A helical minibinder on a GatB/YqeY domain

The surface in question is a helical face of a GatB/YqeY domain-containing protein from Actinomycetes, where nonpolar side chains lie among charged ones. A 65-residue minibinder covers it with two helices. All structures here are computed, and every binding outcome is a prediction drawn from them, not a measurement.

Target sequence: MTSQLVRLAERFTQHSIPQYDQRMSKIKNNLQADIIESMKNGDKVRTGTLRMLLAAVIVEETSGSKHDINEEQFLKLVAREAKKRHESAQIYTDAGRQELADNELAEAKVLEEFLPAQLDDAELRDVINQAIAAVEADTGAAPTMKQMGAVMKQAQQLVAGRADGKRVSTAVRELLQ

Starting binder: EEEEEEEELTEAEEELLEYVEENMTPEEAMEFFELYARRNRGKGFFRKRFARELMKRLLRIILRQ

Predicted structure:
């Protein structure tokens, strides 16, 4: 009774639970919960990285017209932030500043926890072949480079964020000749 | 009383400051400020102005509590 009563009371009360804010989007609330957990674990790198990610989400949602970002937009934002860390890490490594590179890579690892498992080259080729087959089924003929746009549209749907767009376009061009 | 266009924050900056004020302790806000400043150091004075306003909000939180 008491635990169920407490949960029911929380749903009917006018005050928000400290770790969940009804005014914030689901994505922002999930990030806040992750931040609180990382603080309890004493994980300073994770805490700082997640706070910076949440800040980036807030900025994205208020650029232009106010809106909540959706999951697809969130994944793109995360991927962009992780790519920046990898690029910075390479610059630091090339400059002989490995300690700074390692810090960038640690942040990238935290960010990559939010991304779906990425397709390896064989998996990506399989997805692109499926996209090619779908275009062929729709048009009645094997696609050529003239149908690059149609193949890319199908491939992006099937990839579902598991490979970045440049990687996908490169693979499509290779398979279409 | 207001309309200080040169000193006004963007809407995005205002939302971020509100989030920090509502969701962080003074210690957490100071750590956030240090990280934000470090990450935005190369962007010029825009982030410096945002950092200054964040510090003002932090001081209000401390003085109020």
């Amino acid at each position: 009774m008491t635990s169920q009563l407490v949960r029911l009371a929380e749903r009917f009360t006018q005050h928000s639970i400290p770790q969940y804010d009804q005014r914030m989007s689901k994505i922002k609330n999930n990030l806040q919960a992750d931040i609180i957990e990382s603080m309890k674990n004493g994980d300073k790198v994770r805490t700082g990285t997640l706070r910076m990610l949440l800040a980036a989400v807030i900025v994205e949602e208020t650029s232009g017209s106010k809106h909540d970002i959706n999951e697809e937009q969130f994944l793109k934002l995360v991927a962009r932030e992780a790519k920046k860390r990898h690029e910075s890490a390479q610059i630091y490594t090339d400059a002989g500043r490995q300690e700074l590179a390692d810090n960038e890579l640690a942040e990238a690892k935290v960010l990559e926890e939010f991304l779906p498992a990425q397709l390896d080259d064989a998996e990506l080729r399989d997805v692109i072949n499926q996209a090619i087959a779908a275009v062929e089924a729709d048009t009645g003929a094997a696609p050529t480079m003239k149908q690059m746009g149609a193949v890319m549209k199908q491939a992006q749907q099937l990839v579902a964020g598991r490979a970045d767009g440049k990687r996908v376009s490169t693979a499509v061009r290779e398979l279409l000749q | 009383e207001e309309e200080e266009e040169e000193e006004e924050l963007t809407e995005a900056e205002e939302e971020l400051l509100e989030y920090v004020e509502e969701n962080m302790t003074p210690e957490e806000a100071m750590e956030f400020f240090e990280l934000y400043a470090r990450r935005n150091r190369g962007k010029g004075f825009f982030r410096k102005r945002f950092a200054r306003e964040l510090m003002k909000r932090l001081l209000r939180i401390i003085l109020r509590q």

At the start, the binder's first helix lies along target A55, I58, V59 and T62. Its second covers target M52 and forms salt bridges with target R51, E104 and E107. Each variant is made from the best design so far, called the parent sequence.

Versus the parent sequence, A37->G is predicted to bind better. Neither residue at this second-helix position keeps a contact with the target, so the interface offers no explanation. The glycine is carried forward.

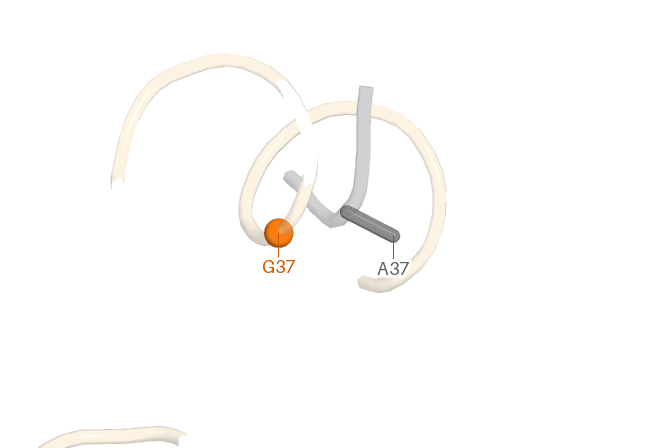
A37->G, with no target residue near enough to draw; close-ups show old side chains in gray, new ones in orange and target residues in blue. These views use one predicted model apiece and draw its polar contacts as dashes; only those that persist from model to model count as bonds in the text.

The predicted outcome for A12->Q/M24->W/E28->W is a large loss, with no reliable docked arrangement. In the parent, binder A12 rests against target V59, while binder M24 and E28 flank target R51, the glutamate forming a salt bridge. Three larger side chains may crowd the interface, and the charge pair is gone. The parent stays.

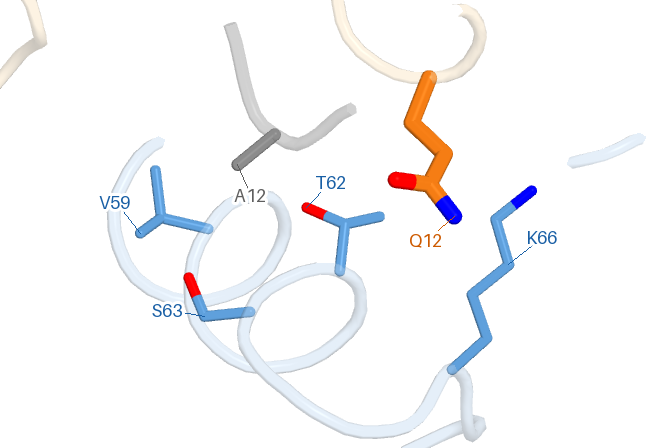
A12->Q overlaid on the parent's pose, with target V59, T62, S63 and K66.

For E11->M/L16->A/E18->L, computed binding moves sharply downward, and the binder finds no settled position. Binder E18 has no steady contact, but E11 pairs with target K66 and L16 covers target A55. Losing the charge or shortening the nonpolar side chain could each be responsible. These edits are dropped.

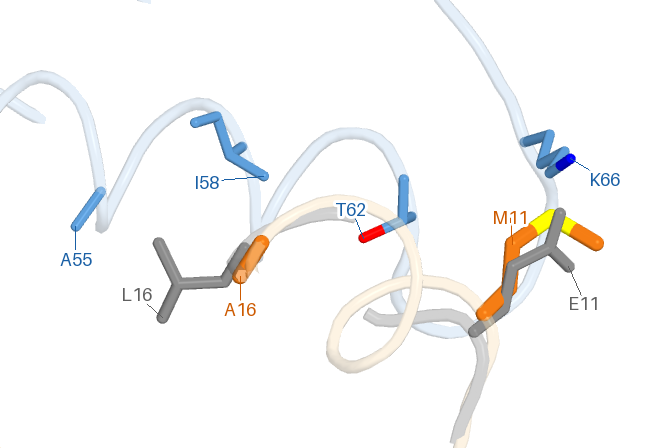
L16->A and E11->M overlaid on the parent's pose, with target A55, I58, T62 and K66.

Were the binder to take on E15->Q/L16->I/L35->M/K43->R, the expected result would be improved binding. Residue 15 moves from target T62 to I58, and isoleucine 16 adds I58 to leucine's contact with A55. Methionine 35 reaches target G48 as well as M52, while residue 43 stays clear. Elsewhere, binder E11 gains target T62 and Y19 releases I58. Fuller nonpolar packing may help, though no edit is isolated. All four are kept.

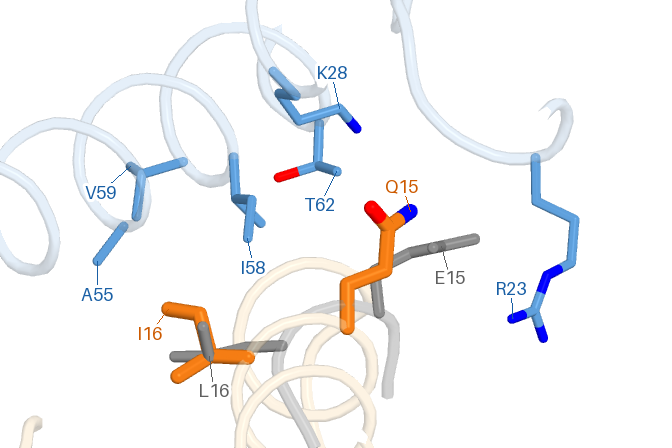
E15->Q and L16->I, with target K28, A55, I58, V59 and T62.

E1->S/F45->L/Q65->E is predicted to bind better than its parent. Neither chain end engages the target. Loop leucine 45 just grazes target V59, where phenylalanine had no lasting contact, and binder R43 comes near the like charge of target K84. These shifts hardly explain the gain. This variant becomes the parent.

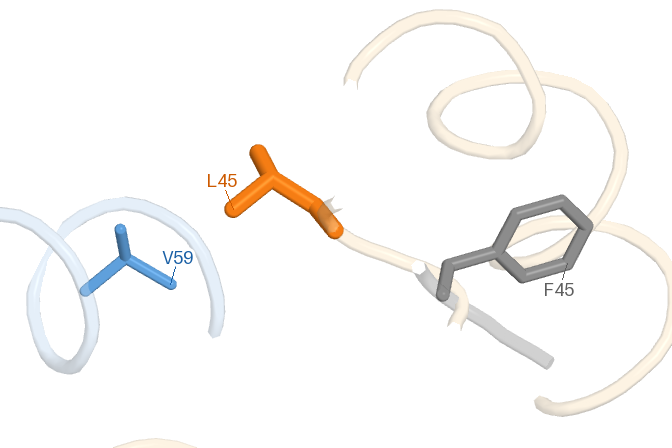
F45->L, with target V59.

The modelled outcome for I16->G is a large loss, with no dependable pose. Glycine removes the side chain covering target A55 and I58, and also favors helices poorly. Together with the earlier alanine variant, this suggests that position 16 needs nonpolar bulk. Isoleucine stays.

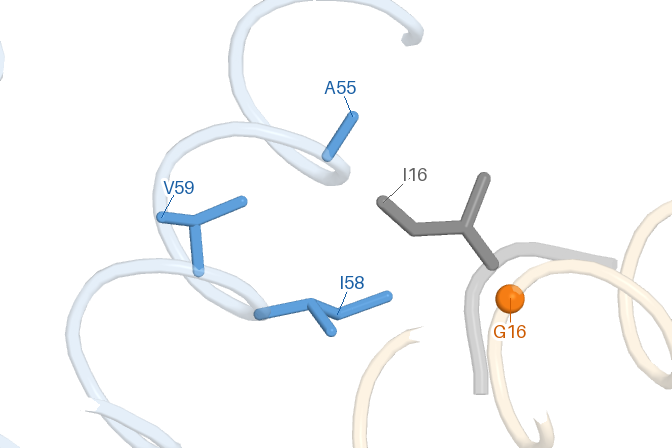
I16->G overlaid on the parent's pose, with target A55, I58 and V59.

With M35->E, predicted binding moves in neither direction. Glutamate gives up target G48 and sits near the like charge of target E107, but still lies against M52. Its methylene groups may supply enough of methionine's packing. The parent is unchanged.

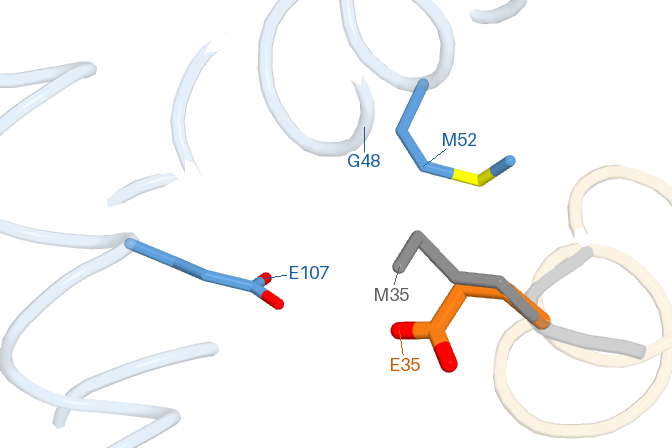
M35->E, with target G48, M52 and E107.

Were the binder to adopt P26->G/M35->E/G42->S, binding would be expected to improve. Glutamate 35 again trades target G48 for proximity to E107 and retains M52. Since that edit alone is neutral, the gain presumably involves the other two, perhaps through the shape of the second helix, as neither has a steady target contact. All three are carried forward.

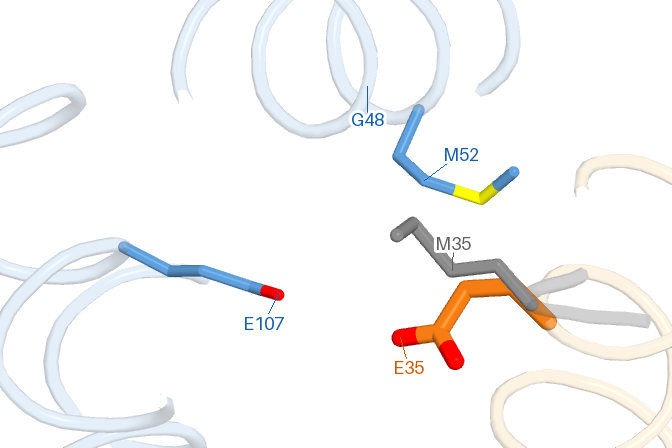
M35->E, with target G48, M52 and E107.

Versus the parent, Y19->L/R39->H/L45->F is predicted to bind far worse. Leucine 19 keeps target L54 but loses tyrosine's hydrogen bond to Q32, and binder N23 loses its bond to Q32 too. Histidine 39 stays against target R85 and makes a backbone hydrogen bond with K84, but forfeits the salt bridges to E104 and E107. Phenylalanine 45 leaves target V59. The lost polar pairings are a plausible cause, and the edits are discarded.

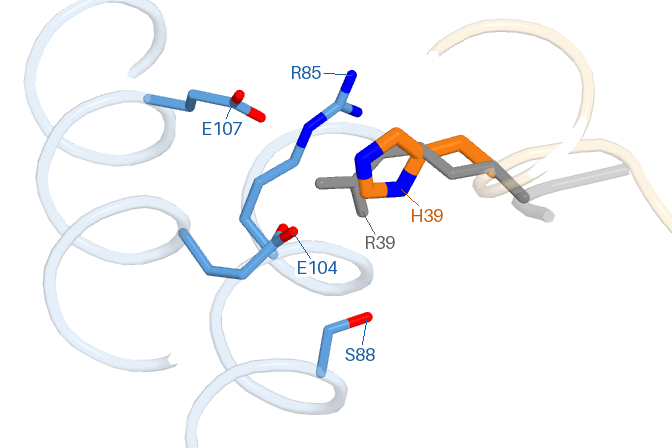
R39->H, with target R85, S88, E104 and E107.

For E35->V/R38->M/R39->N/L45->Q, the computed outcome is a large loss, and no convincing complex forms. In the parent, both arginines pair with target E104, and R39 also with E107. Neutral replacements cannot make those salt bridges, although the residues touching target M52 and V59 change as well. The parent stands.

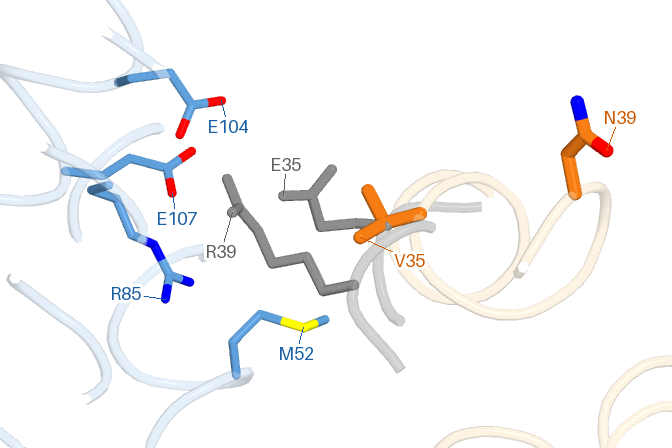
R39->N and E35->V overlaid on the parent's pose, with target M52, R85, E104 and E107.

E6->D/Q15->R/L58->I leaves predicted binding about level. Binder positions 6 and 58 make no steady target contact. Arginine 15 keeps target I58 and adds T62, which binder A12 also gains, but it approaches the positive target K28. Packing and repulsion may cancel. Nothing is carried forward.

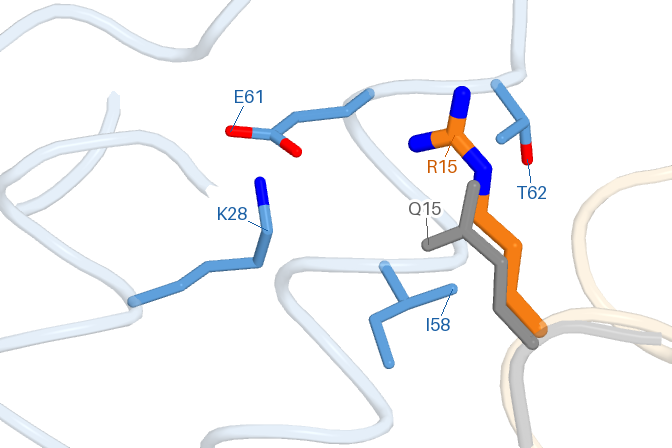
Q15->R, with target K28, I58, E61 and T62.

Were the binder to take on E11->P/Q15->E/Y19->E/E35->R, a large loss would be expected, with its placement left uncertain. The replaced residues touch target T62, I58, Q32, L54 and M52. Proline may distort the first helix, and glutamate 19 lacks tyrosine's ring, but the effects cannot be separated. The parent is retained.

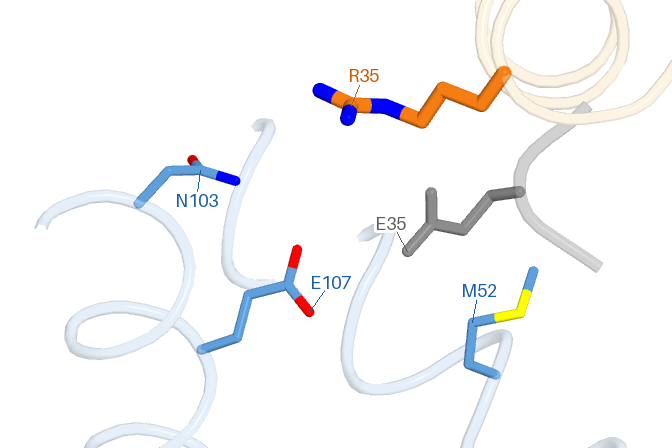
E35->R overlaid on the parent's pose, with target M52, N103 and E107.

Y19->E/E35->R/G37->A is modelled to bind far worse than the parent. Glutamate 19 still hydrogen-bonds to target Q32 and touches L54, but no longer packs against Q32. Arginine 35 keeps target M52 and forms a salt bridge with E107, yet binder R38 loses target E104 and binder N23 loses Q32. Alanine 37, still without contact, undoes an earlier gain. One new charge pair evidently does not outweigh the rest, and the variant is dropped.

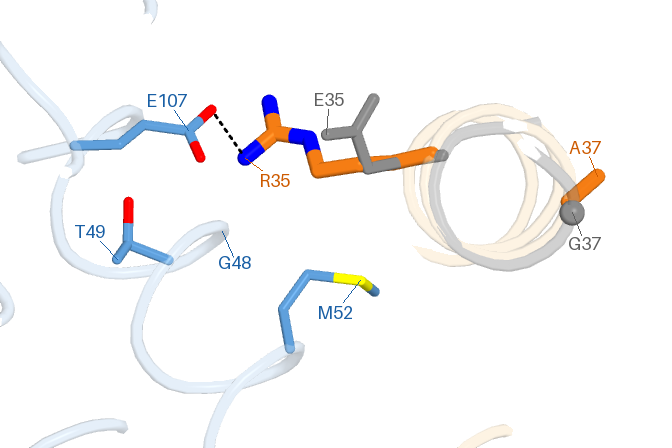
E35->R and G37->A, with target G48, T49, M52 and E107.

The predicted outcome for E4->D is a wash. The edit shortens a side chain in the binder's acidic tail, preserving its charge, and neither form holds on to the target. Glutamate stays.

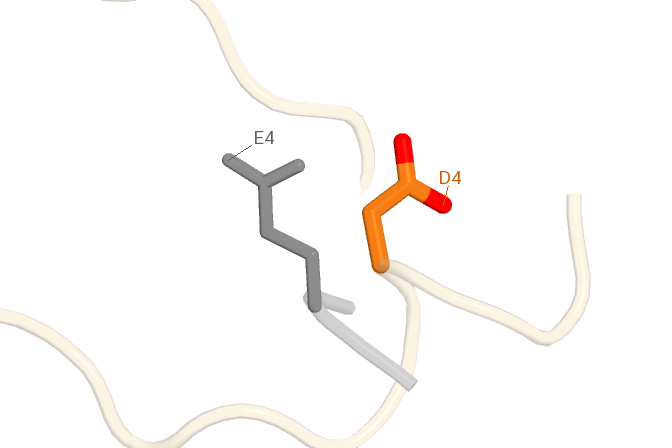
E4->D, with no target residue near enough to draw.

With E28->V/E35->D/Y36->N, computed binding falls steeply and no trustworthy pose remains. Valine cannot replace the salt bridge to target R51. Aspartate and asparagine offer less surface than the parent's E35, against target M52, and Y36, against M52 and A55. Any of these could contribute, and none is kept.

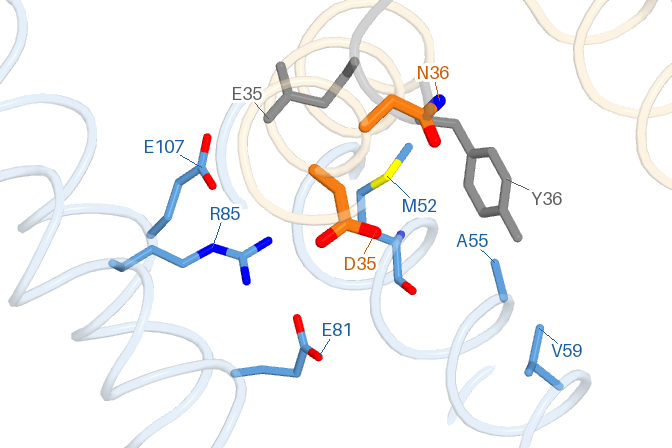
E35->D and Y36->N overlaid on the parent's pose, with target M52, A55, V59, E81, R85 and E107.

Were the binder to take on M30->L, no real change in binding would be expected. Both residues are nonpolar and suit a helix, and neither engages the target. The parent stays.

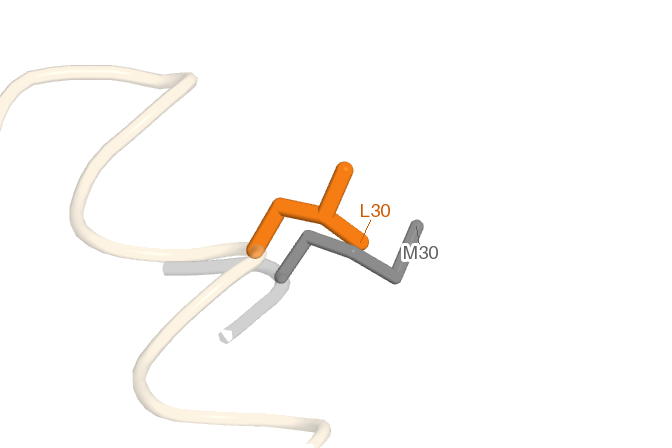
M30->L, with no target residue near enough to draw.

Versus the parent, F33->Y is predicted to bind far worse. Neither ring has a steady target contact, so the interface does not account for this. The added hydroxyl might disturb packing within the binder. Phenylalanine is retained.

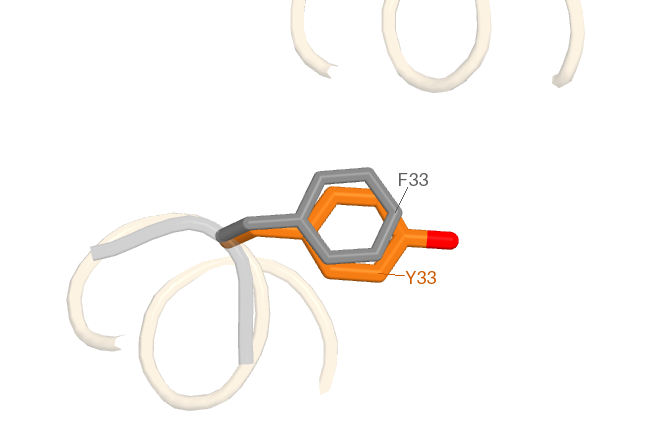
F33->Y, with the parent overlaid on the variant's pose and no target residue near enough to draw.

The best design overall is the P26->G/M35->E/G42->S variant, with the earlier gains it inherits. It has a confidently modelled interface and is predicted to bind far better than the starting binder.

Final binder: SEEEEEEELTEAEEQILEYVEENMTGEEAMEFFEEYGRRNRSRGLFRKRFARELMKRLLRIILRE

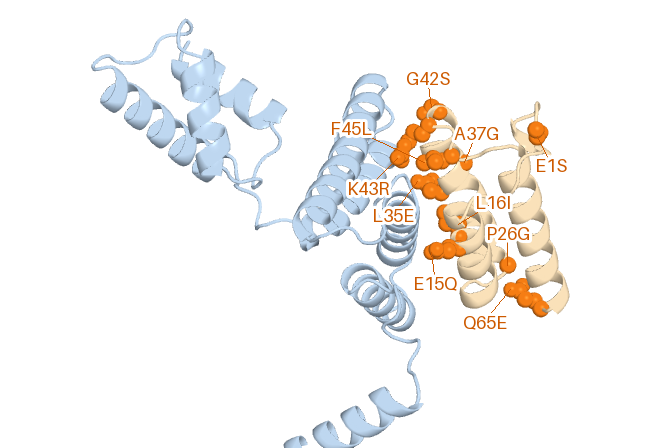
The final complex, with the target pale blue, the binder pale orange and side chains that differ from the start as orange spheres.

On this target, the predictions favor a nonpolar center bordered by matched polar groups. The clearest case is a bulky aliphatic residue at binder position 16, over target A55 and I58. Support for the other contacts comes from combined edits or the modelled structure: a small residue at 12 against target V59, aromatics at 32 and 36 over M52 and A55, and tyrosine at 19 beside Q32 and L54. At the border, they favor glutamate at binder position 28 for target R51, and arginines at 38 and 39 for E104 and E107. Binder position 35 accepts methionine or glutamate against target M52.

The predictions argue against stripping the side chain from binder position 16, enlarging the residues facing target V59 and R51 together, or giving up the arginine salt bridges. Binder positions without target contacts also need care, since the models prefer glycine to alanine at 37 and phenylalanine to tyrosine at 33.